Scientist: The binder covers a mostly helical surface, with basic and aromatic side chains, on the cytochrome c oxidase assembly factor 6 homolog from Bursaphelenchus.

The target reads: MSSEVPETSLKTNRKECYRARDEYLNCMDENEGDEKKCRALMVQFKSKCPASWVPHFIRKHEFGKYKNKLVEEGVLSADEKYMGTKKV

The starting minibinder, of 89 residues, reads: NSEEEIAEQIVEEILEKIWDRYFKRIENANDRDIILRLIRRMNSSIERVLDAAARAGFSSKFVQKVRRDYREEIFFLKLFALERLAAQQ

Backbone model:
Amino acid sequence: MSSEVPETSLKTNRKECYRARDEYLNCMDENEGDEKKCRALMVQFKSKCPASWVPHFIRKHEFGKYKNKLVEEGVLSADEKYMGTKKV
Amino acid sequence: NSEEEIAEQIVEEILEKIWDRYFKRIENANDRDIILRLIRRMNSSIERVLDAAARAGFSSKFVQKVRRDYREEIFFLKLFALERLAAQQ
């Protein structure tokens, strides 16, 4: 970074964190969870984001995929009130 | 402007420290009532910082966006903590 501080540099950590997160998560989705193929992107994700957010974003992403799969398959037998799904 | 952006980053760093402290406590809690109490305290602590930012003249757009973002992430943190606890039973 040169002698100047552009406006984006103060937000760069968050912007860079979100970009690295998305690149990693997309890689994992495209490669069916093969972590070896996405190792370099995980290193970037860990380096750009605060440590506690890395596992949180991964769990949030996996939950979203799981929820979408259940919706596509027409609802689980789980407690409808707890899951918020429509009653069967 | 640059001075406003630096001030906003300071607020965000304060909130990230609050998040990290409560994240660790919630991850280590094995009791539902403790988890719920920690979530409530986390929300309260974050809201107090955002209320102070609003009184100090930070833009409503900034304050409302950050508030909305943290409410979403805390919702998922609470969900994951309770699901982990249920799976341990």

How are its edits judged?

Colleague: Each candidate is compared with the reference, the best design so far, from which it is made. All structures and outcomes are computed, not measured.

Scientist: Take S to A at position 2 and E to R at 8, neither in steady contact with the target. Does binding improve?

Colleague: No, predicted binding is on a par, so the reference stays. Neither new helix 1 residue engages the target, which probably explains it.

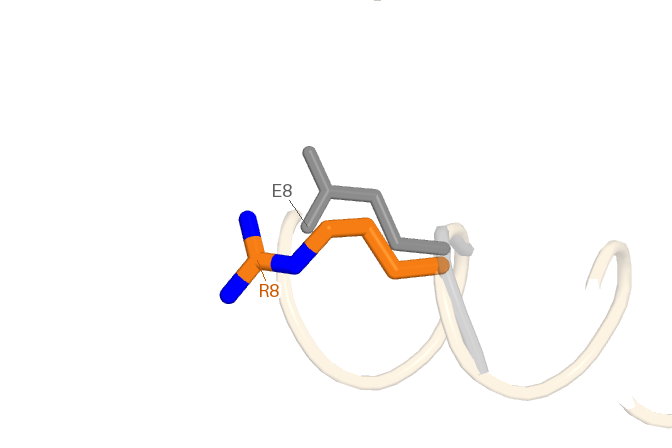
E to R at 8, with no target residue near enough to draw; close-ups show old side chains gray, new ones orange and target residues blue. These views use one predicted model apiece and draw its polar contacts as dashes; only those that persist from model to model count as bonds in the text.

Scientist: Consider N to R at 1, W to K at 19 and F to H at 23. Binder N1 has no steady partner, W19 hydrogen-bonds to target S52 and lies against W53 and H56, and binder F23 touches S52. A downgrade?

Colleague: Yes, a large predicted one, with no reliable placement of the binder. Losing the broad tryptophan ring may matter, but these edits aren't separated.

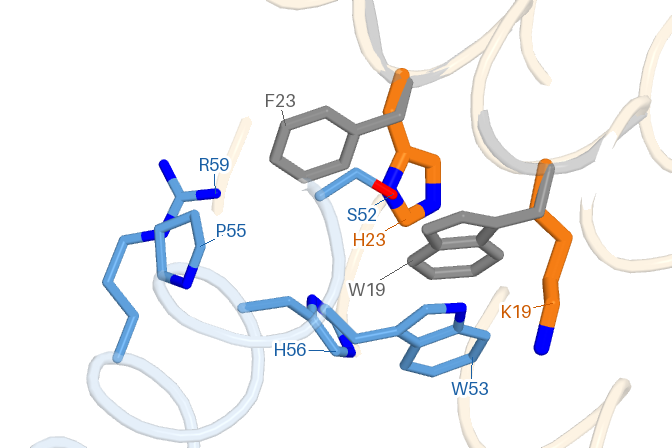
W to K at 19 and F to H at 23, overlaid on the earlier pose near target S52, W53 and H56.

Scientist: Could F to A at 75, a helix 3 position without steady target contact, weaken the interaction?

Colleague: Unlikely; it is predicted to strengthen it, and this becomes the reference. Binder A75 only grazes target T85, so the contacts don't explain the gain.

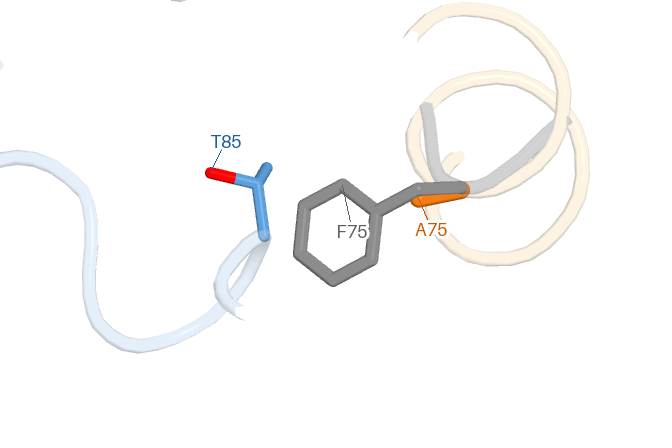
F to A at 75, with target T85.

Scientist: D to Y at 20 and L to Q at 79: keep or toss? The aspartate hydrogen-bonds to target S52, and the leucine rests against target F63 and T85.

Colleague: Toss; predicted binding worsens sharply, and no dependable pose emerges. Tyrosine may be too bulky, or glutamine too polar for its aromatic neighbour.

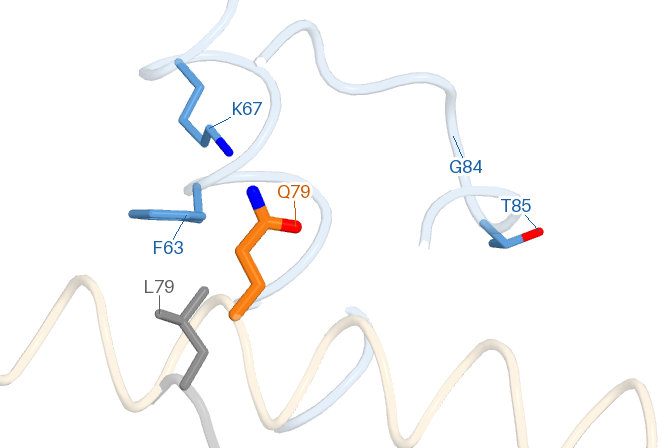
L to Q at 79, with target F63, K67 and T85.

Scientist: Binder Q9 touches target L10, while K65 sits near target R14, a like charge, and D69 salt-bridges to it. How is binding after Q to K at 9, K to E at 65 and D to E at 69?

Colleague: Better, by prediction, and all three carry forward. K9 lies along target L10, K11 and T12, hydrogen-bonding to the K11 backbone. Binder E65 salt-bridges to target R14 and K15. Binder E69 keeps its bridge, presses against target R14 and Y18, and hydrogen-bonds to Y18. Target R14 also gains a backbone hydrogen bond from binder E12 and contact with binder V66. Turning repulsion into attraction plausibly helps, though no single edit can take the credit.

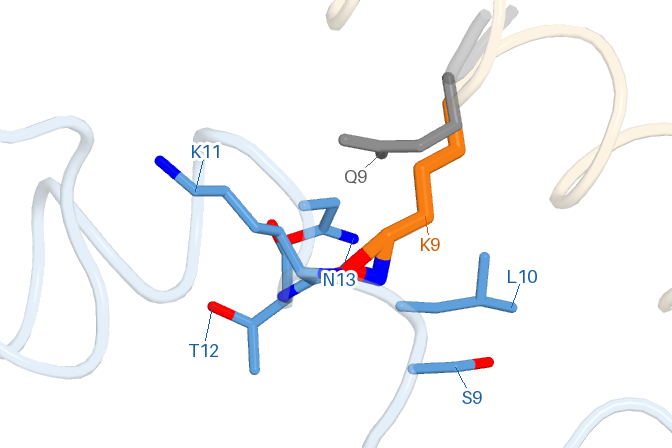
Q to K at 9, with target L10, K11 and T12.

Scientist: Do E to M at 12 and D to E at 20 improve binding? Binder E12 holds target R14 through packing, a salt bridge and that backbone bond; D20 now just brushes target S52.

Colleague: No, predicted binding declines steeply. E20 hydrogen-bonds to target S52, but M12 keeps only the packing, and the binder shifts. Losing the carboxylate at 12 is a likely cause.

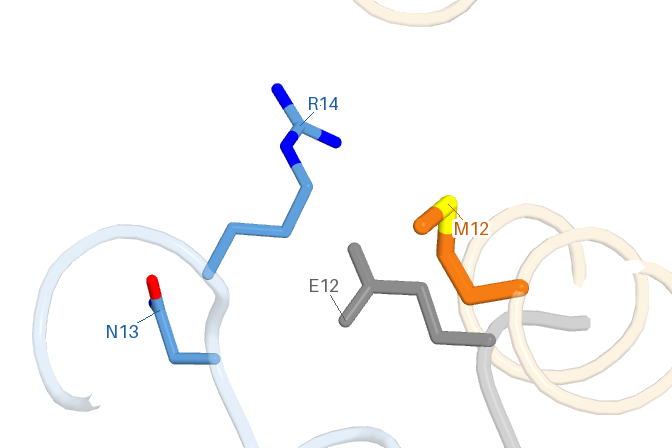
E to M at 12, with target N13 and R14.

Scientist: Is E to Y at 12 alone, replacing that same partner of target R14, a downgrade?

Colleague: Yes, a severe one in the prediction. Tyrosine touches and hydrogen-bonds to R14 but cannot form a salt bridge. Binder E65 also loses both its bridges, and V66 its contact. Negative charge at 12 seems to hold this whole region together.

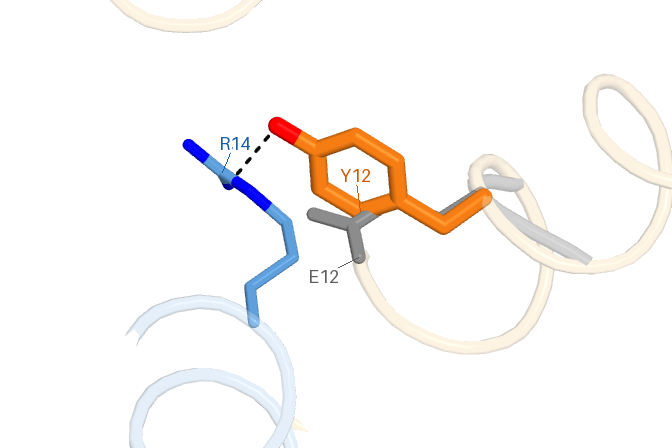
E to Y at 12, with target R14.

Scientist: Could E to N at 16, E to D at 27 and Y to M at 70 weaken things? The old residues respectively touch target P50, salt-bridge to R59 and lean on W53.

Colleague: Unlikely; predicted binding stays similar, and the reference stands. Each replacement preserves that contact, and N16 adds a hydrogen bond to target W53. These positions appear to accept substitutes that do the same job.

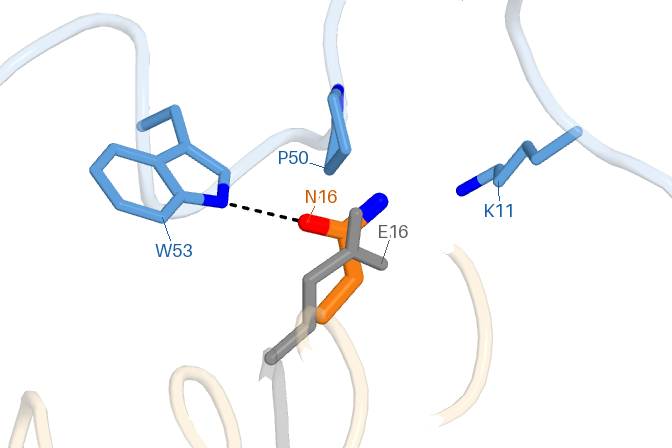
E to N at 16, with target K11, P50 and W53.

Scientist: F to K at 80, where the ring lies against target R59: keep or toss?

Colleague: Toss; modelled binding is much worse. Lysine finds no lasting contact. A ring can lie flat against arginine, whereas another positive charge is probably repelled.

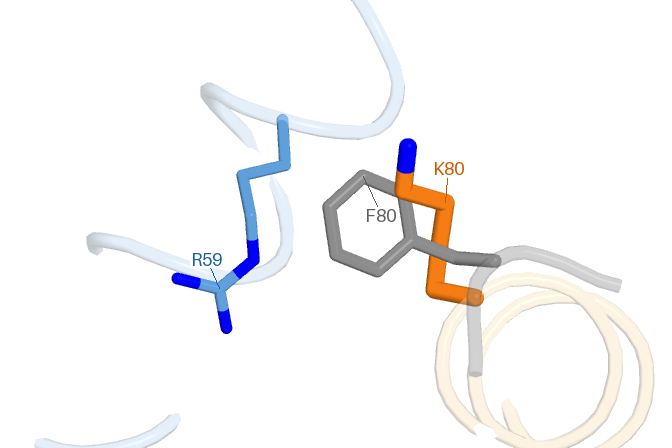
F to K at 80, with target R59.

Scientist: How is binding after D to L at 20, F to L at 76 and F to V at 80? D20 grazes target S52, F76 nestles among target H56, R59, K60 and F63, and F80 meets target R59.

Colleague: It is expected to be far weaker, with no trustworthy pose. Smaller aliphatic side chains may not replace the rings' surface, though the edit at 20 could contribute.

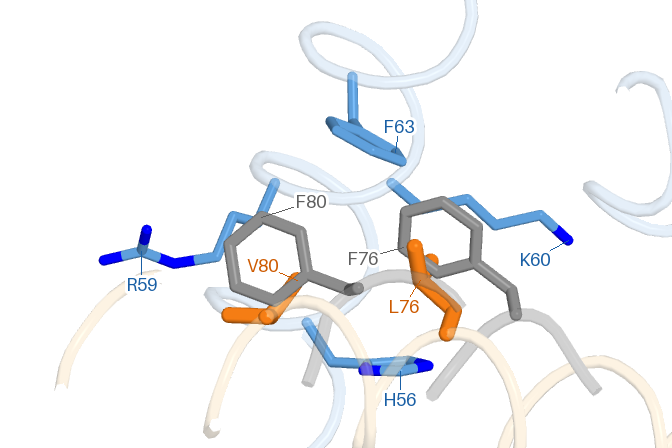
F to L at 76 and F to V at 80, with target H56, R59, K60 and F63.

Scientist: Do K to E at 9 and F to R at 62 improve on the reference? K9 runs along target L10 to T12, and F62 skims target R14.

Colleague: No, predicted binding falls greatly. E9 touches target T8 instead, and R62 puts positive charge beside target R14. The binder moves, losing its E27 bridge and its E65 bridge to R14. Both repulsion and the lost lysine contacts could be responsible.

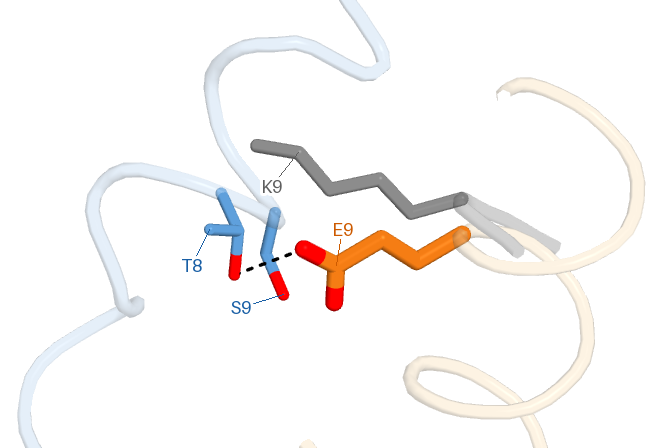
K to E at 9, with target T8 and S9.

Scientist: Take F to H at 23, V to Y at 66 and E to H at 73. F23 touches target S52, P55 and H56, and V66 target R14. E73 lies against target W53, hydrogen-bonds to H56 and salt-bridges to K60. A downgrade?

Colleague: Yes, a major one as modelled. In a shifted pose, H23 scarcely reaches target S52, while Y66 still meets R14. Binder H73 touches target W53 and F57 and bonds to H56, but lacks the salt bridge. Lost charge pairing and thinner packing at 23 may both count.

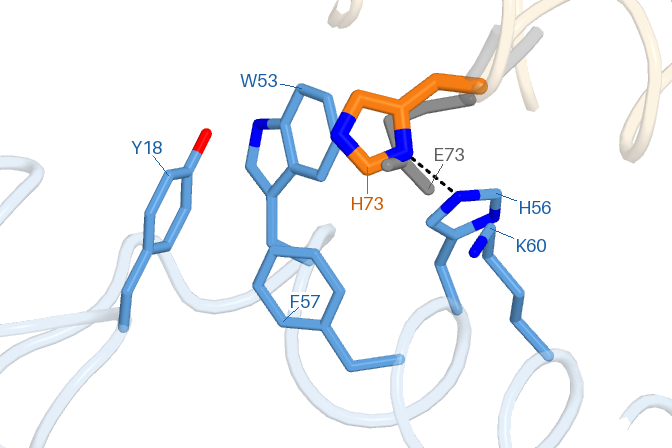
E to H at 73, with target W53, H56, F57 and K60.

Scientist: Could E to M at 13 and E to P at 72 weaken the interaction? E13 brushes target L10, and E72 salt-bridges to target K60.

Colleague: Yes, they are predicted to weaken it. M13 still brushes L10, but P72 loses the bridge and the pose moves. Proline, lacking a backbone amide hydrogen, may also distort helix 3.

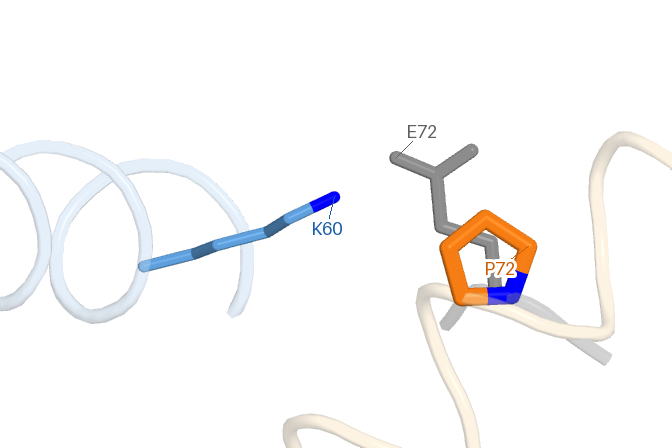
E to P at 72, with target K60.

Scientist: E to P at 72, F to Y at 76 and L to F at 79: keep or toss? E72 pairs with target K60, F76 contacts target H56, R59, K60 and F63, and L79 meets target F63.

Colleague: Toss; computed binding drops heavily. P72 again has no partner, Y76 retains only target K60 and F63, and F79 stays on F63. The larger side chains may compound the proline's cost, but neither is tested alone.

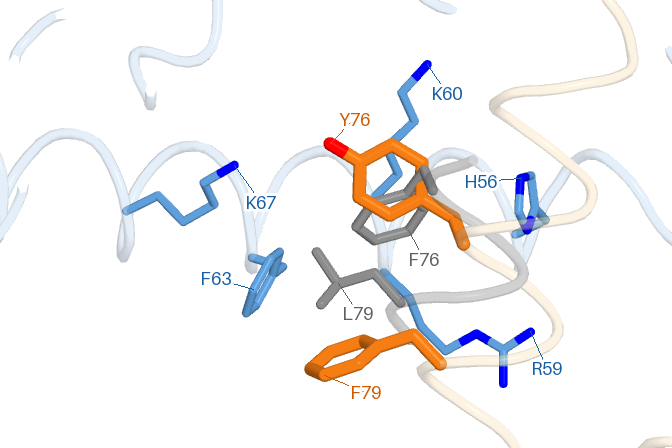
F to Y at 76 and L to F at 79, with target H56, R59, K60 and F63.

Scientist: How is binding after E to T at 12, W to F at 19 and R to D at 84? E12 grips target R14, W19 engages target S52, W53 and H56, and R84 has no regular partner.

Colleague: Much poorer, the prediction says, and the placement is uncertain. Threonine lacks glutamate's charge and phenylalanine lacks tryptophan's hydrogen-bond donor; either loss could matter.

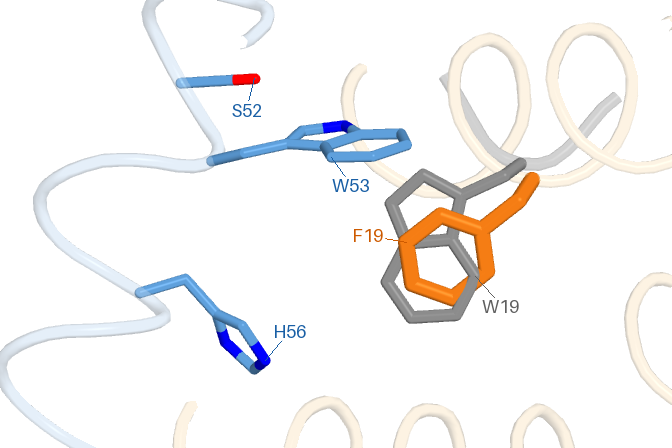
W to F at 19, with target S52, W53 and H56.

Scientist: Do E to I at 73 and F to R at 76 improve binding? Both old residues contact target H56 and K60, among others.

Colleague: No, predicted binding deteriorates badly, leaving no credible pose. Removing an acid and adding a base probably suits this positive patch poorly.

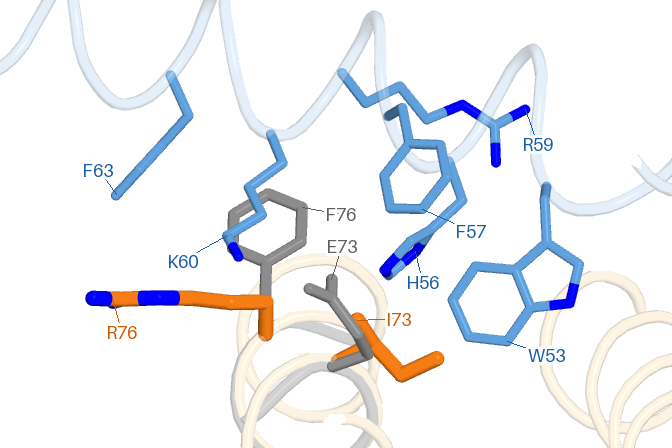
E to I at 73 and F to R at 76, overlaid on the earlier pose near target H56, R59 and K60.

Scientist: Are F to Y at 80 and E to L at 83 a downgrade? F80 rests on target R59, and E83 has no steady contact.

Colleague: No, a predicted upgrade, and the new reference. Y80 keeps a ring against R59, and L83 lightly touches target F63. A little extra nonpolar contact may help, but the contacts change too little to assign a cause.

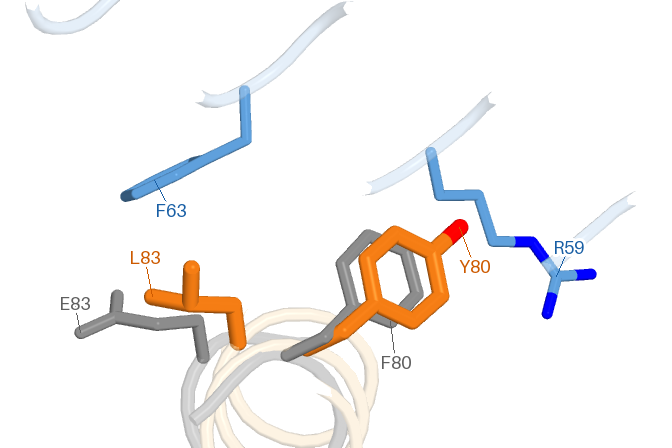
F to Y at 80 and E to L at 83, with target R59 and F63.

Scientist: Could E to Q at 65, E to W at 69 and F to M at 76 weaken binding? Both glutamates bridge to target R14, E69 also bonds to target Y18, and F76 sits among target H56, R59, K60 and F63.

Colleague: Yes, greatly, as predicted. Q65 disengages, W69 lies against target Y18, W53 and F57, and M76 only skims target H56 as the binder shifts. The new aromatic contacts apparently cannot repay the lost bridges and packing.

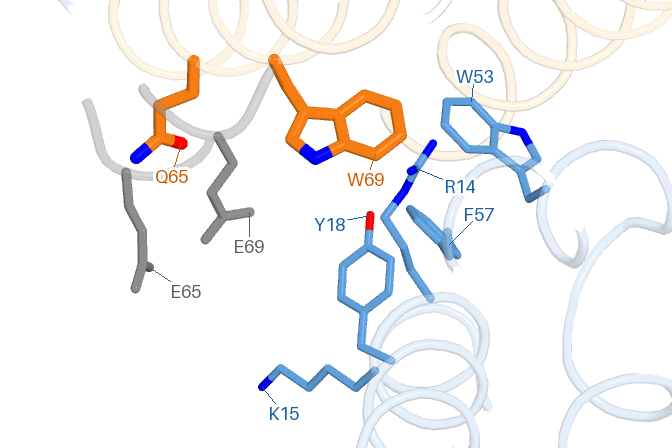
E to Q at 65 and E to W at 69, with target R14, Y18, W53 and F57.

Scientist: Which design is best overall?

Colleague: The one carrying K9, E65, E69, A75, Y80 and L83. It is predicted to bind far better than the start, with a confidently modelled interface.

Its sequence is: NSEEEIAEKIVEEILEKIWDRYFKRIENANDRDIILRLIRRMNSSIERVLDAAARAGFSSKFVQEVRREYREEIAFLKLYALLRLAAQQ

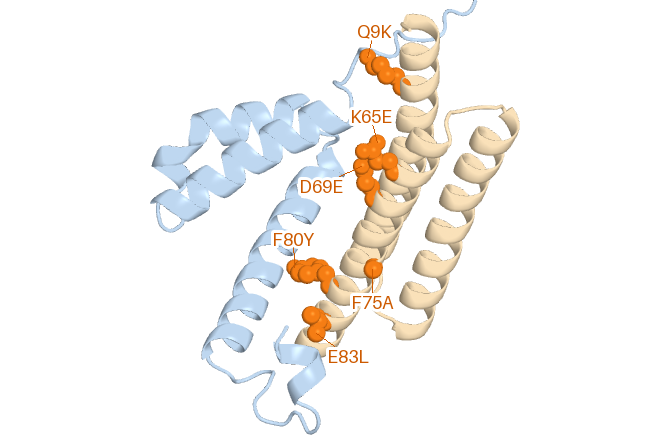
The final complex, with target pale blue, binder pale orange and side chains that differ from the start as orange spheres.

Scientist: What does this target want from a binder?

Colleague: The predictions favor acids facing its bases: binder E12, E65 and E69 around target R14, binder E72 and E73 at target K60, and either acid at 27 for target R59. They also favor rings: binder W19 against target S52, W53 and H56, binder F76 amid target H56, R59, K60 and F63, and phenylalanine or tyrosine at 80. Binder K9 and L79 supply flanking contacts.

They disfavor removing the charge at 12, adding positive charge beside target R14, R59 or K60, replacing the rings at 19 and 76, and putting proline at 72. Single edits support the preferences at 12 and 80; the others rest on grouped edits and are less certain.